# Mutating a nanobody against a HicB-like antitoxin

The target is a bacterial protein containing a HicB-like antitoxin domain. Its binding site combines beta strands, their adjoining loops and one face of a helix, forming a largely nonpolar patch bordered by acidic residues.

Target sequence: MRYAIVIEKGESNYGAYVPDLPGCVAVGETLTEVRRLIEEAIEMHLEDMQENQQTIPVPVSTCEYVETRCTKSTSISFSG

Starting nanobody: EVQLVESGGRLVRTGGSLRLSCAASGFTSSLRLMGWFRQAPGKEREVVAAIRTDSDSSWHADFVKGRFTISRDNAKNTVYLQMNSLKPEDTAVYYCAANPRVLFIAGESHNYWGQGTQVTVSS

Structure prediction before any mutation:
């Protein structure tokens, strides 16, 4: 079973959350750390739901990239 | 054994500002993440913001970015939530949460929780 995660790059850190599991959040100093932490959080969250005889939510969210042609209206640096 | 006590919730007008405080006491040296959840009537509890106790690295949910800022005071084991540009949809009970790991889980047995403080935003 696979749950989609979102990793947000901050100025000096990373945050991660799970759209289909509200309340599962991790904060890491590196991308590698936050990936490990959110995996752990998902696992513990599902174990807690099973222990409390709750129905495991079906993963219904998907994350995708969409290519765009948008150009920023402020300072833009191109290097080729 | 950790206790979390929130304060600062009250009635404010749309567009107003409010600062919540959460004081931690007891065996606080084991805590690695602190933060805020909220629960509006008839809705599930949702995470608002989180901050690491070892580095002050923080995360904010999309629905509060640019409006709310989490911070903390190391000396006082206190976490704050500065709420600006408040909207009626921010009306909820706000709960302080803490965890000995750098993560939150929705289950109560894995997080420490405060009693909650009511924030009401009127038109």
């Amino acid at each position: 079973m696979r749950y989609a995660i979102v990793i947000e790059k901050g100025e000096s850190n990373y945050g991660a959350y799970v759209p289909d599991l509200p309340g599962c959040v991790a904060v890491g100093e590196t991308l590698t750390e936050v990936r490990r932490l959110i995996e752990e959080a998902i696992e513990m969250h599902l174990e807690d739901m099973q222990e409390n005889q709750q129905t495991i939510p079906v993963p219904v969210s998907t994350c995708e990239y969409v290519e765009t042609r948008c150009t920023k209206s402020t300072s833009i640096s191109f290097s080729g | 054994e950790v206790q979390l006590v929130e304060s600062g919730g009250r009635l404010v007008r749309t567009g107003g500002s409010l600062r919540l405080s959460c004081a931690a006491s007891g065996f606080t040296s084991s805590l690695r993440l602190m933060g805020w959840f909220r629960q509006a009537p008839g809705k599930e509890r949702e995470v608002v913001a989180a901050i690491r106790t070892d580095s002050d690295s923080s995360w904010h949910a999309d629905f509060v970015k640019g409006r709310f800022t989490i911070s903390r005071d190391n000396a006082k084991n206190t976490v704050y939530l500065q709420m600006n540009s408040l909207k009626p949809e921010d009306t909820a009970v706000y709960y302080c949460a803490a965890n000995p790991r750098v993560l939150f889980i929705a289950g109560e047995s894995h997080n420490y929780w405060g009693q909650g403080t009511q924030v009401t935003v009127s038109s």

Numbering is sequential along each chain and follows no antibody scheme. Of the binder's three binding loops, CDR1 touches target Val27, CDR2 covers the strands around target Gly15 and Tyr17, and CDR3 lies between the target's Val25–Val27 strand and its helix.

All structures and outcomes here are computed, and none of these binders has been made or assayed. Each mutant is built on and compared with the current lead, initially the starting nanobody.

## F104L/S109R

Problem: What follows from a smaller hydrophobic residue and a new positive charge in CDR3?

Solution: F104L/S109R comes out ahead in the prediction and becomes the current lead. Leu104 keeps the backbone hydrogen bond to target Val25 and adds packing against it. Arg109 trades serine's hydrogen bond to target Asp48 for a salt bridge with Glu51. Other hydrogen bonds form and break, and neither mutation can take sole credit.

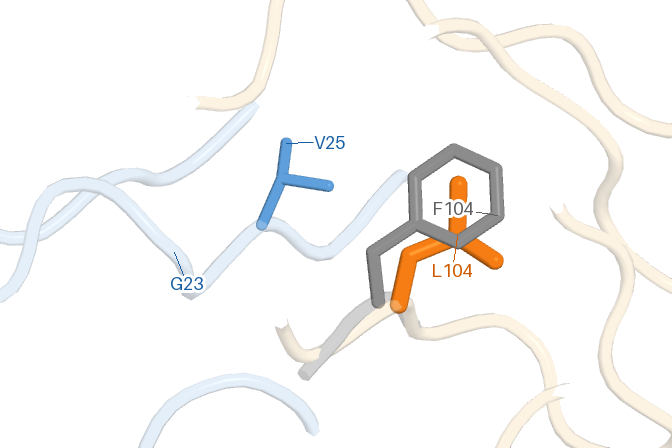
F104L beside target Gly23 and Val25, with the old side chain gray, the new one orange and target residues blue. The close-ups each come from a single predicted structure, whose polar contacts are dashed; the description keeps to bonds found in a majority of the models.

## W59N/L104V

Problem: How does the binder fare with asparagine replacing CDR2's tryptophan and valine at 104?

Solution: W59N/L104V is computed to be strongly unfavorable, and no reliable binding arrangement emerges. In the current lead, Trp59 hydrogen-bonds to target Glu8 and covers Gly15, Tyr17 and Val25. Binder Leu104 also meets that valine, so shrinking both plausibly removes too much nonpolar support.

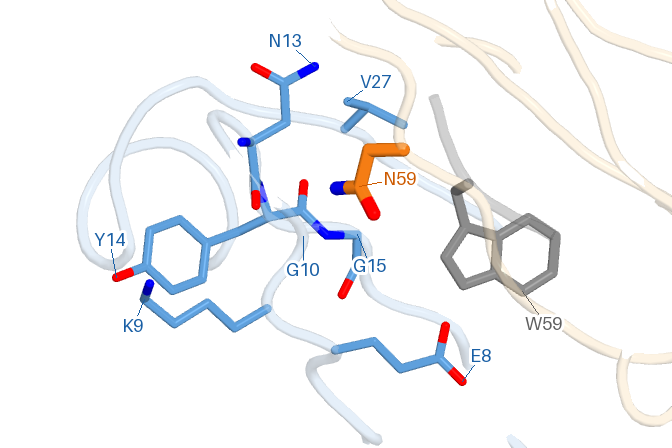
W59N with target residues including Glu8, Asn13, Gly15 and Val27.

## V102Y/L103F

Problem: What happens when two neighboring CDR3 residues become aromatic?

Solution: V102Y/L103F is computed to be favorable, and both mutations carry forward. Tyr102 retains the backbone hydrogen bond to target Val27 while its packing shifts from Val27 to Leu37. Phe103 keeps leucine's contacts with target Ala26, Glu40, Ala41 and Met44 and also reaches Leu37. Together, the rings may better fill the space between strand and helix.

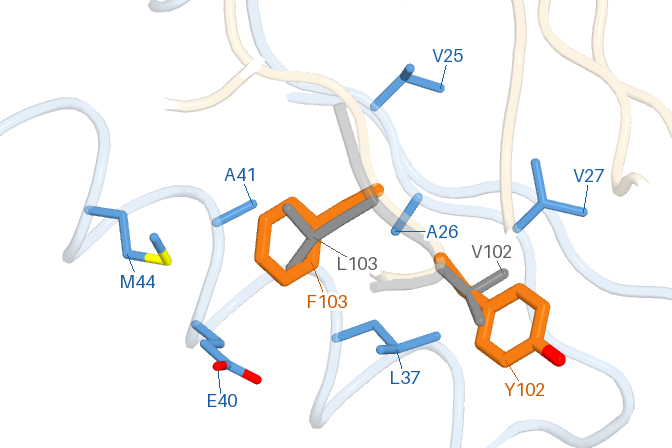
V102Y/L103F among target Ala26, Val27, Leu37, Glu40, Ala41 and Met44.

## L33R/L104V

Problem: What is the effect of arginine in CDR1 combined with valine at 104?

Solution: L33R/L104V falls far behind in the prediction, yielding no trustworthy model of the complex. Binder Leu33 and Leu104 normally rest on target Val27 and Val25, respectively. Placing a charge against this nonpolar strand is probably costly, and the shorter side chain at 104 may add to the loss.

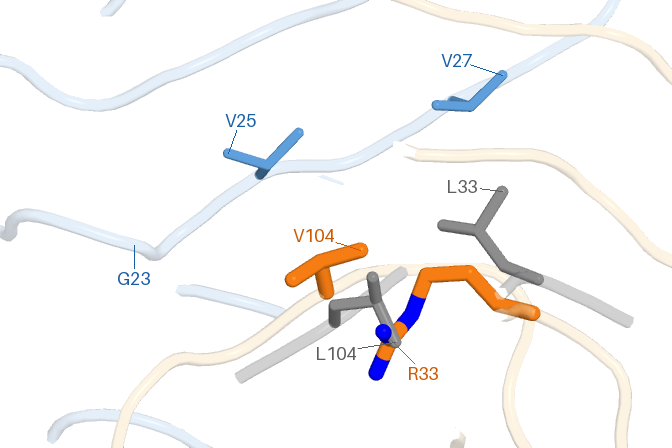
L33R/L104V near target Gly23, Val25 and Val27.

## L104H/I105L

Problem: How does CDR3 respond to histidine at 104 and leucine at 105?

Solution: L104H/I105L comes out behind in the prediction. The two positions roughly exchange surroundings. His104 leaves target Val25, bonds to the Gly23 backbone and lies against Met44 and His45. Leu105 gives up isoleucine's contacts with target Ala41, Met44 and His45 for Gly23. The disturbed strand pairing may explain the setback.

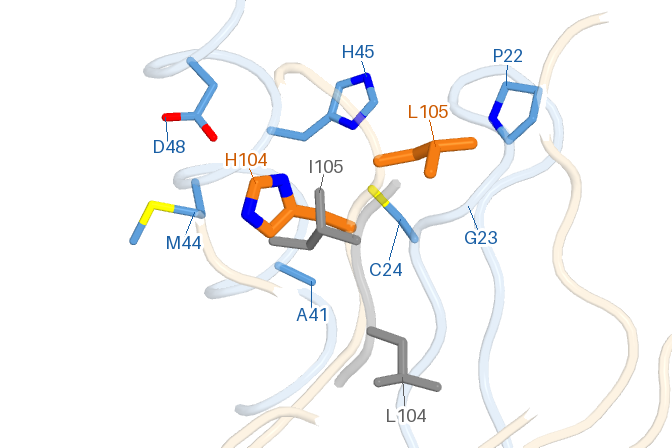
L104H/I105L, with the old binder laid onto the new pose, near target Gly23, Ala41, Met44 and His45.

## W59F/I105V

Problem: What comes of a smaller aromatic ring at 59 and a shorter branched residue at 105?

Solution: W59F/I105V is computed to be about neutral, so the current lead stays. Phe59 loses the hydrogen bond to target Glu8 but still covers Gly15, Tyr17 and Val25. Val105 loses target Met44 while keeping Ala41 and His45. Both missing contacts appear dispensable.

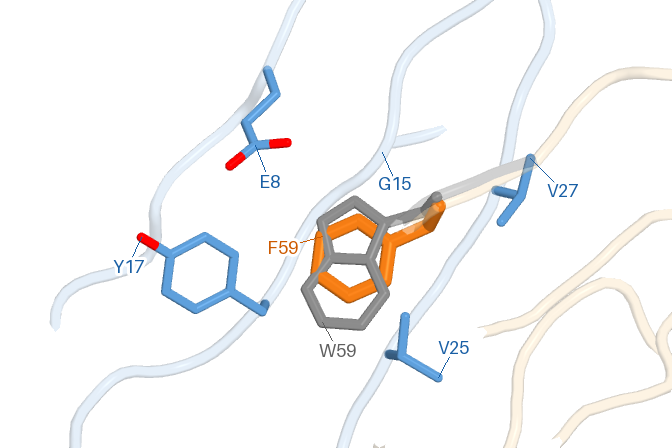
W59F with target Glu8, Gly15, Tyr17, Val25 and Val27.

## S58T/I105T

Problem: What do threonines at 58 and 105 do?

Solution: S58T/I105T comes out roughly level in the prediction and is not kept. Binder Ser58 only grazes the target, whereas Thr58 makes a backbone hydrogen bond to target Asn13. Thr105 retains target Ala41 and His45 but loses Met44, suggesting that its valine-like shape is adequate despite the hydroxyl.

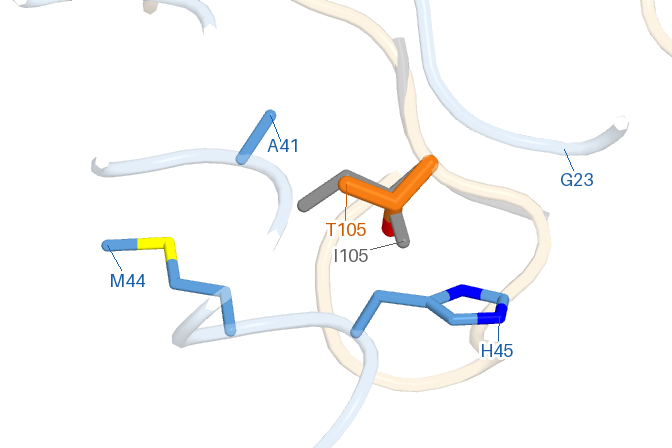
I105T beside target Gly23, Ala41, Met44 and His45.

## I105T/R109S

Problem: What if threonine at 105 accompanies a return to serine at 109?

Solution: I105T/R109S leaves the prediction essentially unchanged, and the current lead stands. Thr105 again loses target Met44. Ser109 offers a hydrogen bond to target Asp48 in place of the current lead's salt bridges to Asp48 and Glu51. Those bridges may be worth little, as is common where water competes for charged groups.

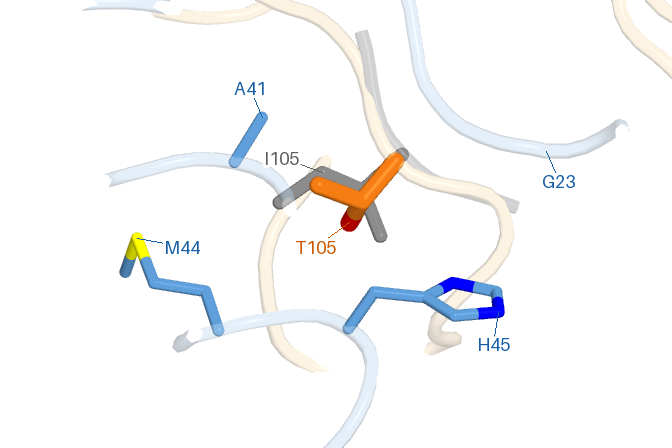
I105T with target Gly23 and helix residues Ala41, Met44 and His45.

## F103M/L104V

Problem: How do methionine at 103 and valine at 104 compare with the current pair?

Solution: F103M/L104V is computed to be unfavorable. Met103 loses phenylalanine's contact with target Met44, while Val104 keeps its backbone bond to target Val25 but no longer packs against it. Thinner packing is a likely cause. All three mutants containing L104V fall behind, which casts suspicion on it without isolating its effect.

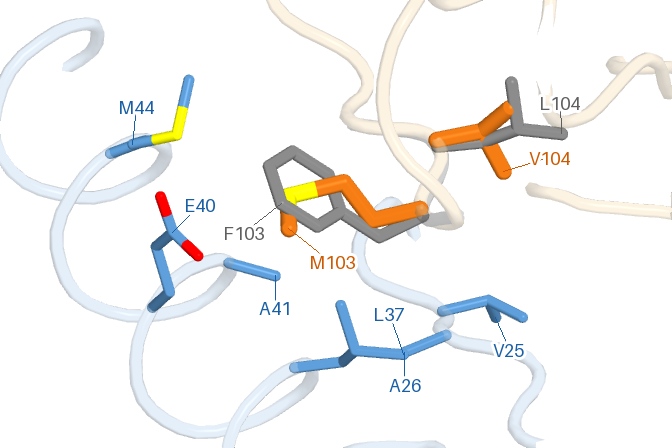
F103M/L104V among target Val25, Ala26, Leu37, Glu40, Ala41 and Met44.

## L33F/Y102F

Problem: What results from phenylalanine at both 33 and 102?

Solution: L33F/Y102F comes out far behind in the prediction. Phe102 preserves tyrosine's contacts with target Val27 and Leu37. Phe33 spreads from target Val27 onto Ala26 and Val25, while binder Leu104 loses its packing on that same Val25. The ring at 33 may crowd CDR3, although a cost from removing the tyrosine hydroxyl cannot be excluded.

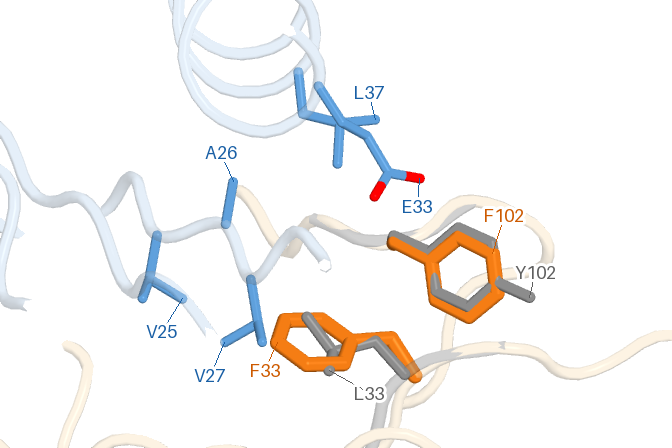
L33F/Y102F with target Val25, Ala26, Val27, Glu33 and Leu37.

## R101E/R109H

Problem: What happens when two CDR3 arginines become glutamate and histidine?

Solution: R101E/R109H is computed to make little difference and is not adopted. Glu101 loses the salt bridge to target Glu40 and finds no stable partner. His109 merely brushes target Asp48 and Glu51, formerly salt-bridge partners. Charge pairing along this helix therefore seems to contribute little.

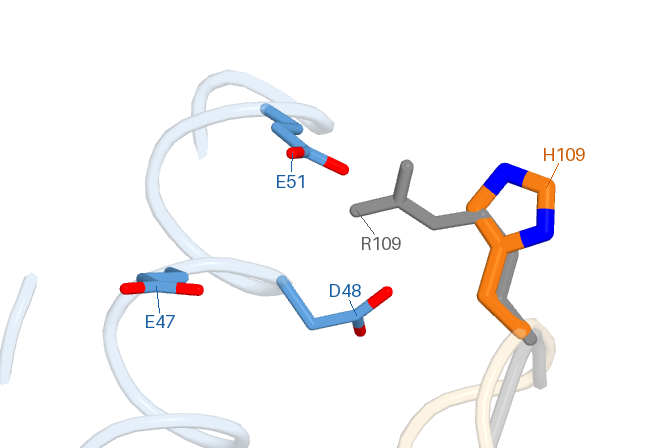
R109H near target Glu47, Asp48 and Glu51.

## S57N

Problem: How does an amide in place of a hydroxyl at CDR2 position 57 perform?

Solution: S57N roughly ties in the prediction, leaving the current lead in place. Asn57 still rests on target Asn13 and adds a hydrogen bond to Ser12, but binder Arg52 loses its salt bridge to target Glu29. These changes may cancel, or both may be minor.

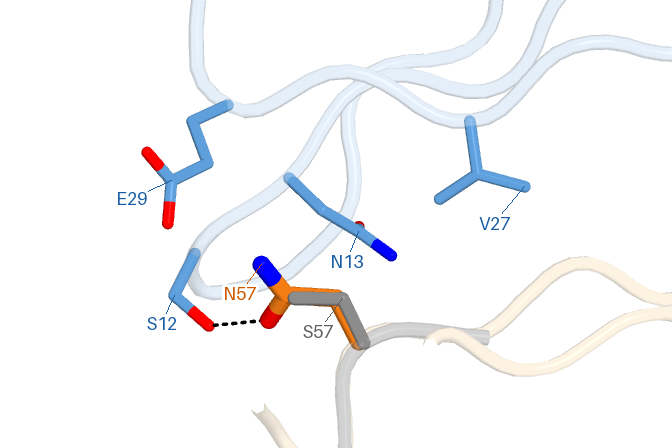
S57N with target Ser12, Asn13, Val27 and Glu29.

## G107L/H110E

Problem: What is the effect of adding a leucine side chain at 107 and an acid at 110?

Solution: G107L/H110E lands behind in the prediction. Leu107 sits against target His45 and Asp48, which glycine hardly reaches. Glu110 keeps histidine's contact with target Met44 but brings a negative charge close to Asp48. Repulsion is a plausible cause, as is the loss of glycine's backbone freedom.

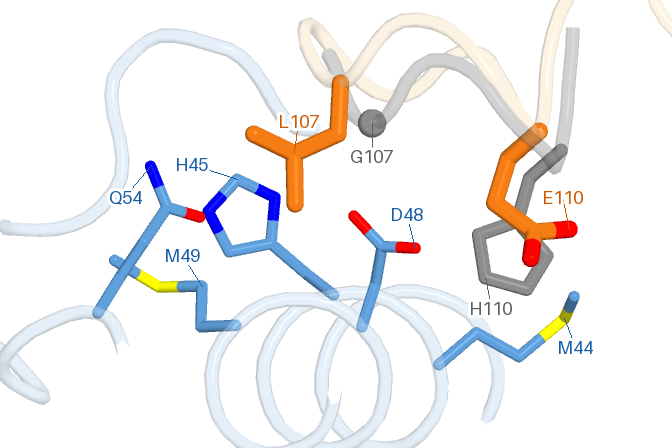
G107L/H110E near target residues including Met44, His45 and Asp48.

## W59L

Problem: How does leucine compare with tryptophan at 59?

Solution: W59L is computed to be unfavorable. Leu59 keeps target Gly15 and Val25 and gains Ala16, but loses Tyr17 and the hydrogen bond to Glu8. Since the roughly neutral Phe59 mutant also lacks that bond, the missing aromatic face and its contact with target Tyr17 are the likelier explanation.

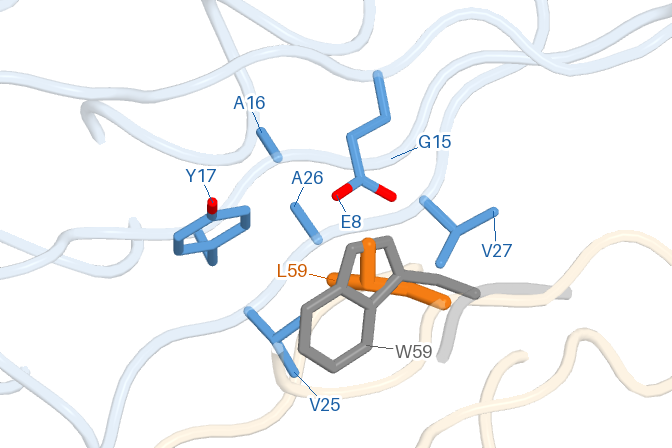
W59L among target Glu8, Gly15, Ala16, Tyr17 and Val25.

## R109N

Problem: What does an uncharged amide do at 109?

Solution: R109N comes out about even in the prediction and is not carried forward. A hydrogen bond to target Asp48 replaces the salt bridges to Asp48 and Glu51. This single mutation supports the inference that binder position 109 needs no positive charge.

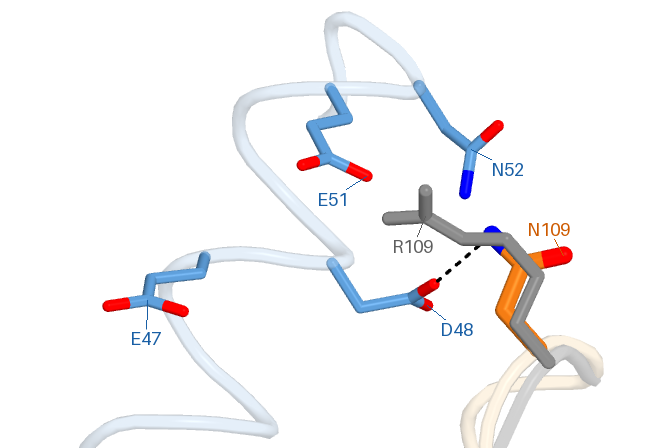
R109N beside target Glu47, Asp48, Glu51 and Asn52.

## W59V/I105S

Problem: How does the binder fare with valine at 59 and serine at 105?

Solution: W59V/I105S is computed to be highly unfavorable. Val59 touches target Gly15 and Val27, losing Glu8, Tyr17 and Val25. Ser105 hydrogen-bonds to target His45 but gives up isoleucine's packing on the helix. Stripping nonpolar contact from two areas at once probably accounts for the large drop.

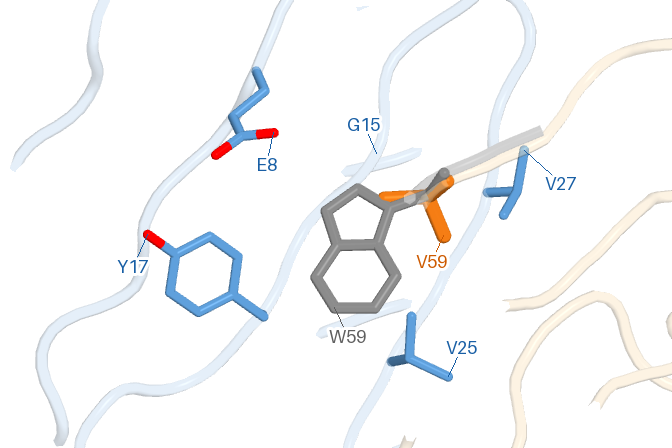
W59V with target Glu8, Gly15, Tyr17, Val25 and Val27.

## A106P

Problem: What follows from proline at CDR3 position 106?

Solution: A106P comes out ahead in the prediction and becomes the current lead. Alanine's backbone hydrogen bond to target Gly23 disappears, but Pro106 still lies against Gly23 and now reaches target His45. Binder Val47 also shifts from target Pro22 and Val25 to Gly23. The added helix contact and a stiffer loop may outweigh the lost bonds.

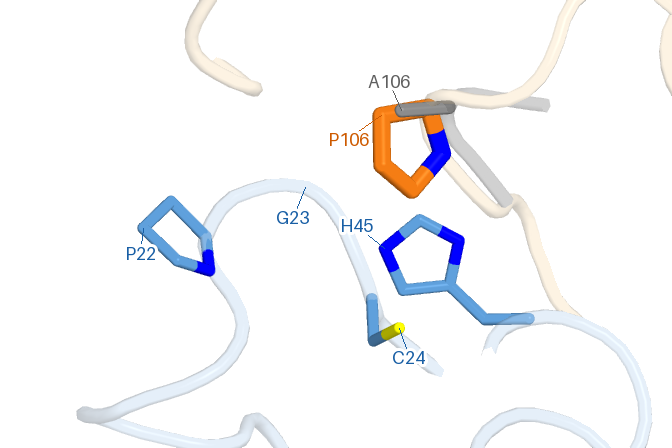
A106P beside target Pro22, Gly23, Cys24 and His45.

## V102Y/L103F/F104L/A106P/S109R

The best design carries these five CDR3 mutations and comes out far ahead of the starting nanobody in the prediction, with a confidently modelled interface.

Final sequence: EVQLVESGGRLVRTGGSLRLSCAASGFTSSLRLMGWFRQAPGKEREVVAAIRTDSDSSWHADFVKGRFTISRDNAKNTVYLQMNSLKPEDTAVYYCAANPRYFLIPGERHNYWGQGTQVTVSS

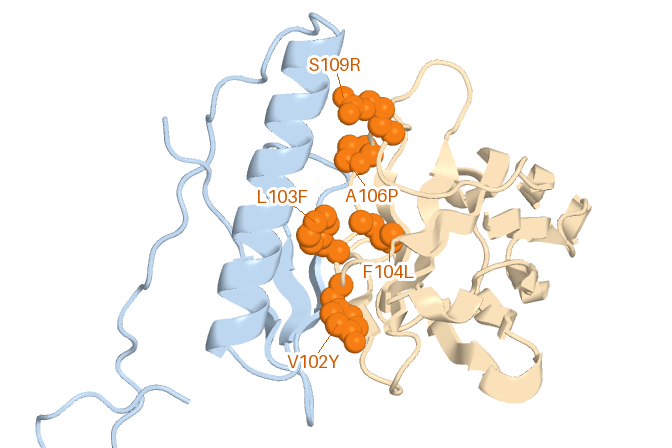
The whole final complex, with the target pale blue, the binder pale orange and side chains that differ from the start as orange spheres.

## What this target wants from a binder

The predictions favor a CDR3 that pairs its backbone with target Val25 and Val27 and fills the space beside the helix with hydrophobic side chains. The preferred combination is aromatic residues at binder positions 102 and 103, leucine at 104 and proline at 106, though only proline's benefit is isolated. Binder position 105 suits a beta-branched residue, with isoleucine, valine and threonine all maintaining contact with target Ala41 and His45.

Over the strands, the predictions favor an aromatic ring at binder position 59, either tryptophan or phenylalanine, and keeping Leu33 against target Val27. The polar binder positions 57, 58, 101 and 109 appear more forgiving, and salt bridges to the helix at target Glu40, Asp48 and Glu51 bring little computed advantage.

The clearest thing to avoid is a nonaromatic residue at binder position 59. Evidence from paired mutations also argues against charge or extra bulk at 33, valine or histidine at 104, serine at 105, and a bulky 107 combined with an acidic 110 beside target Asp48.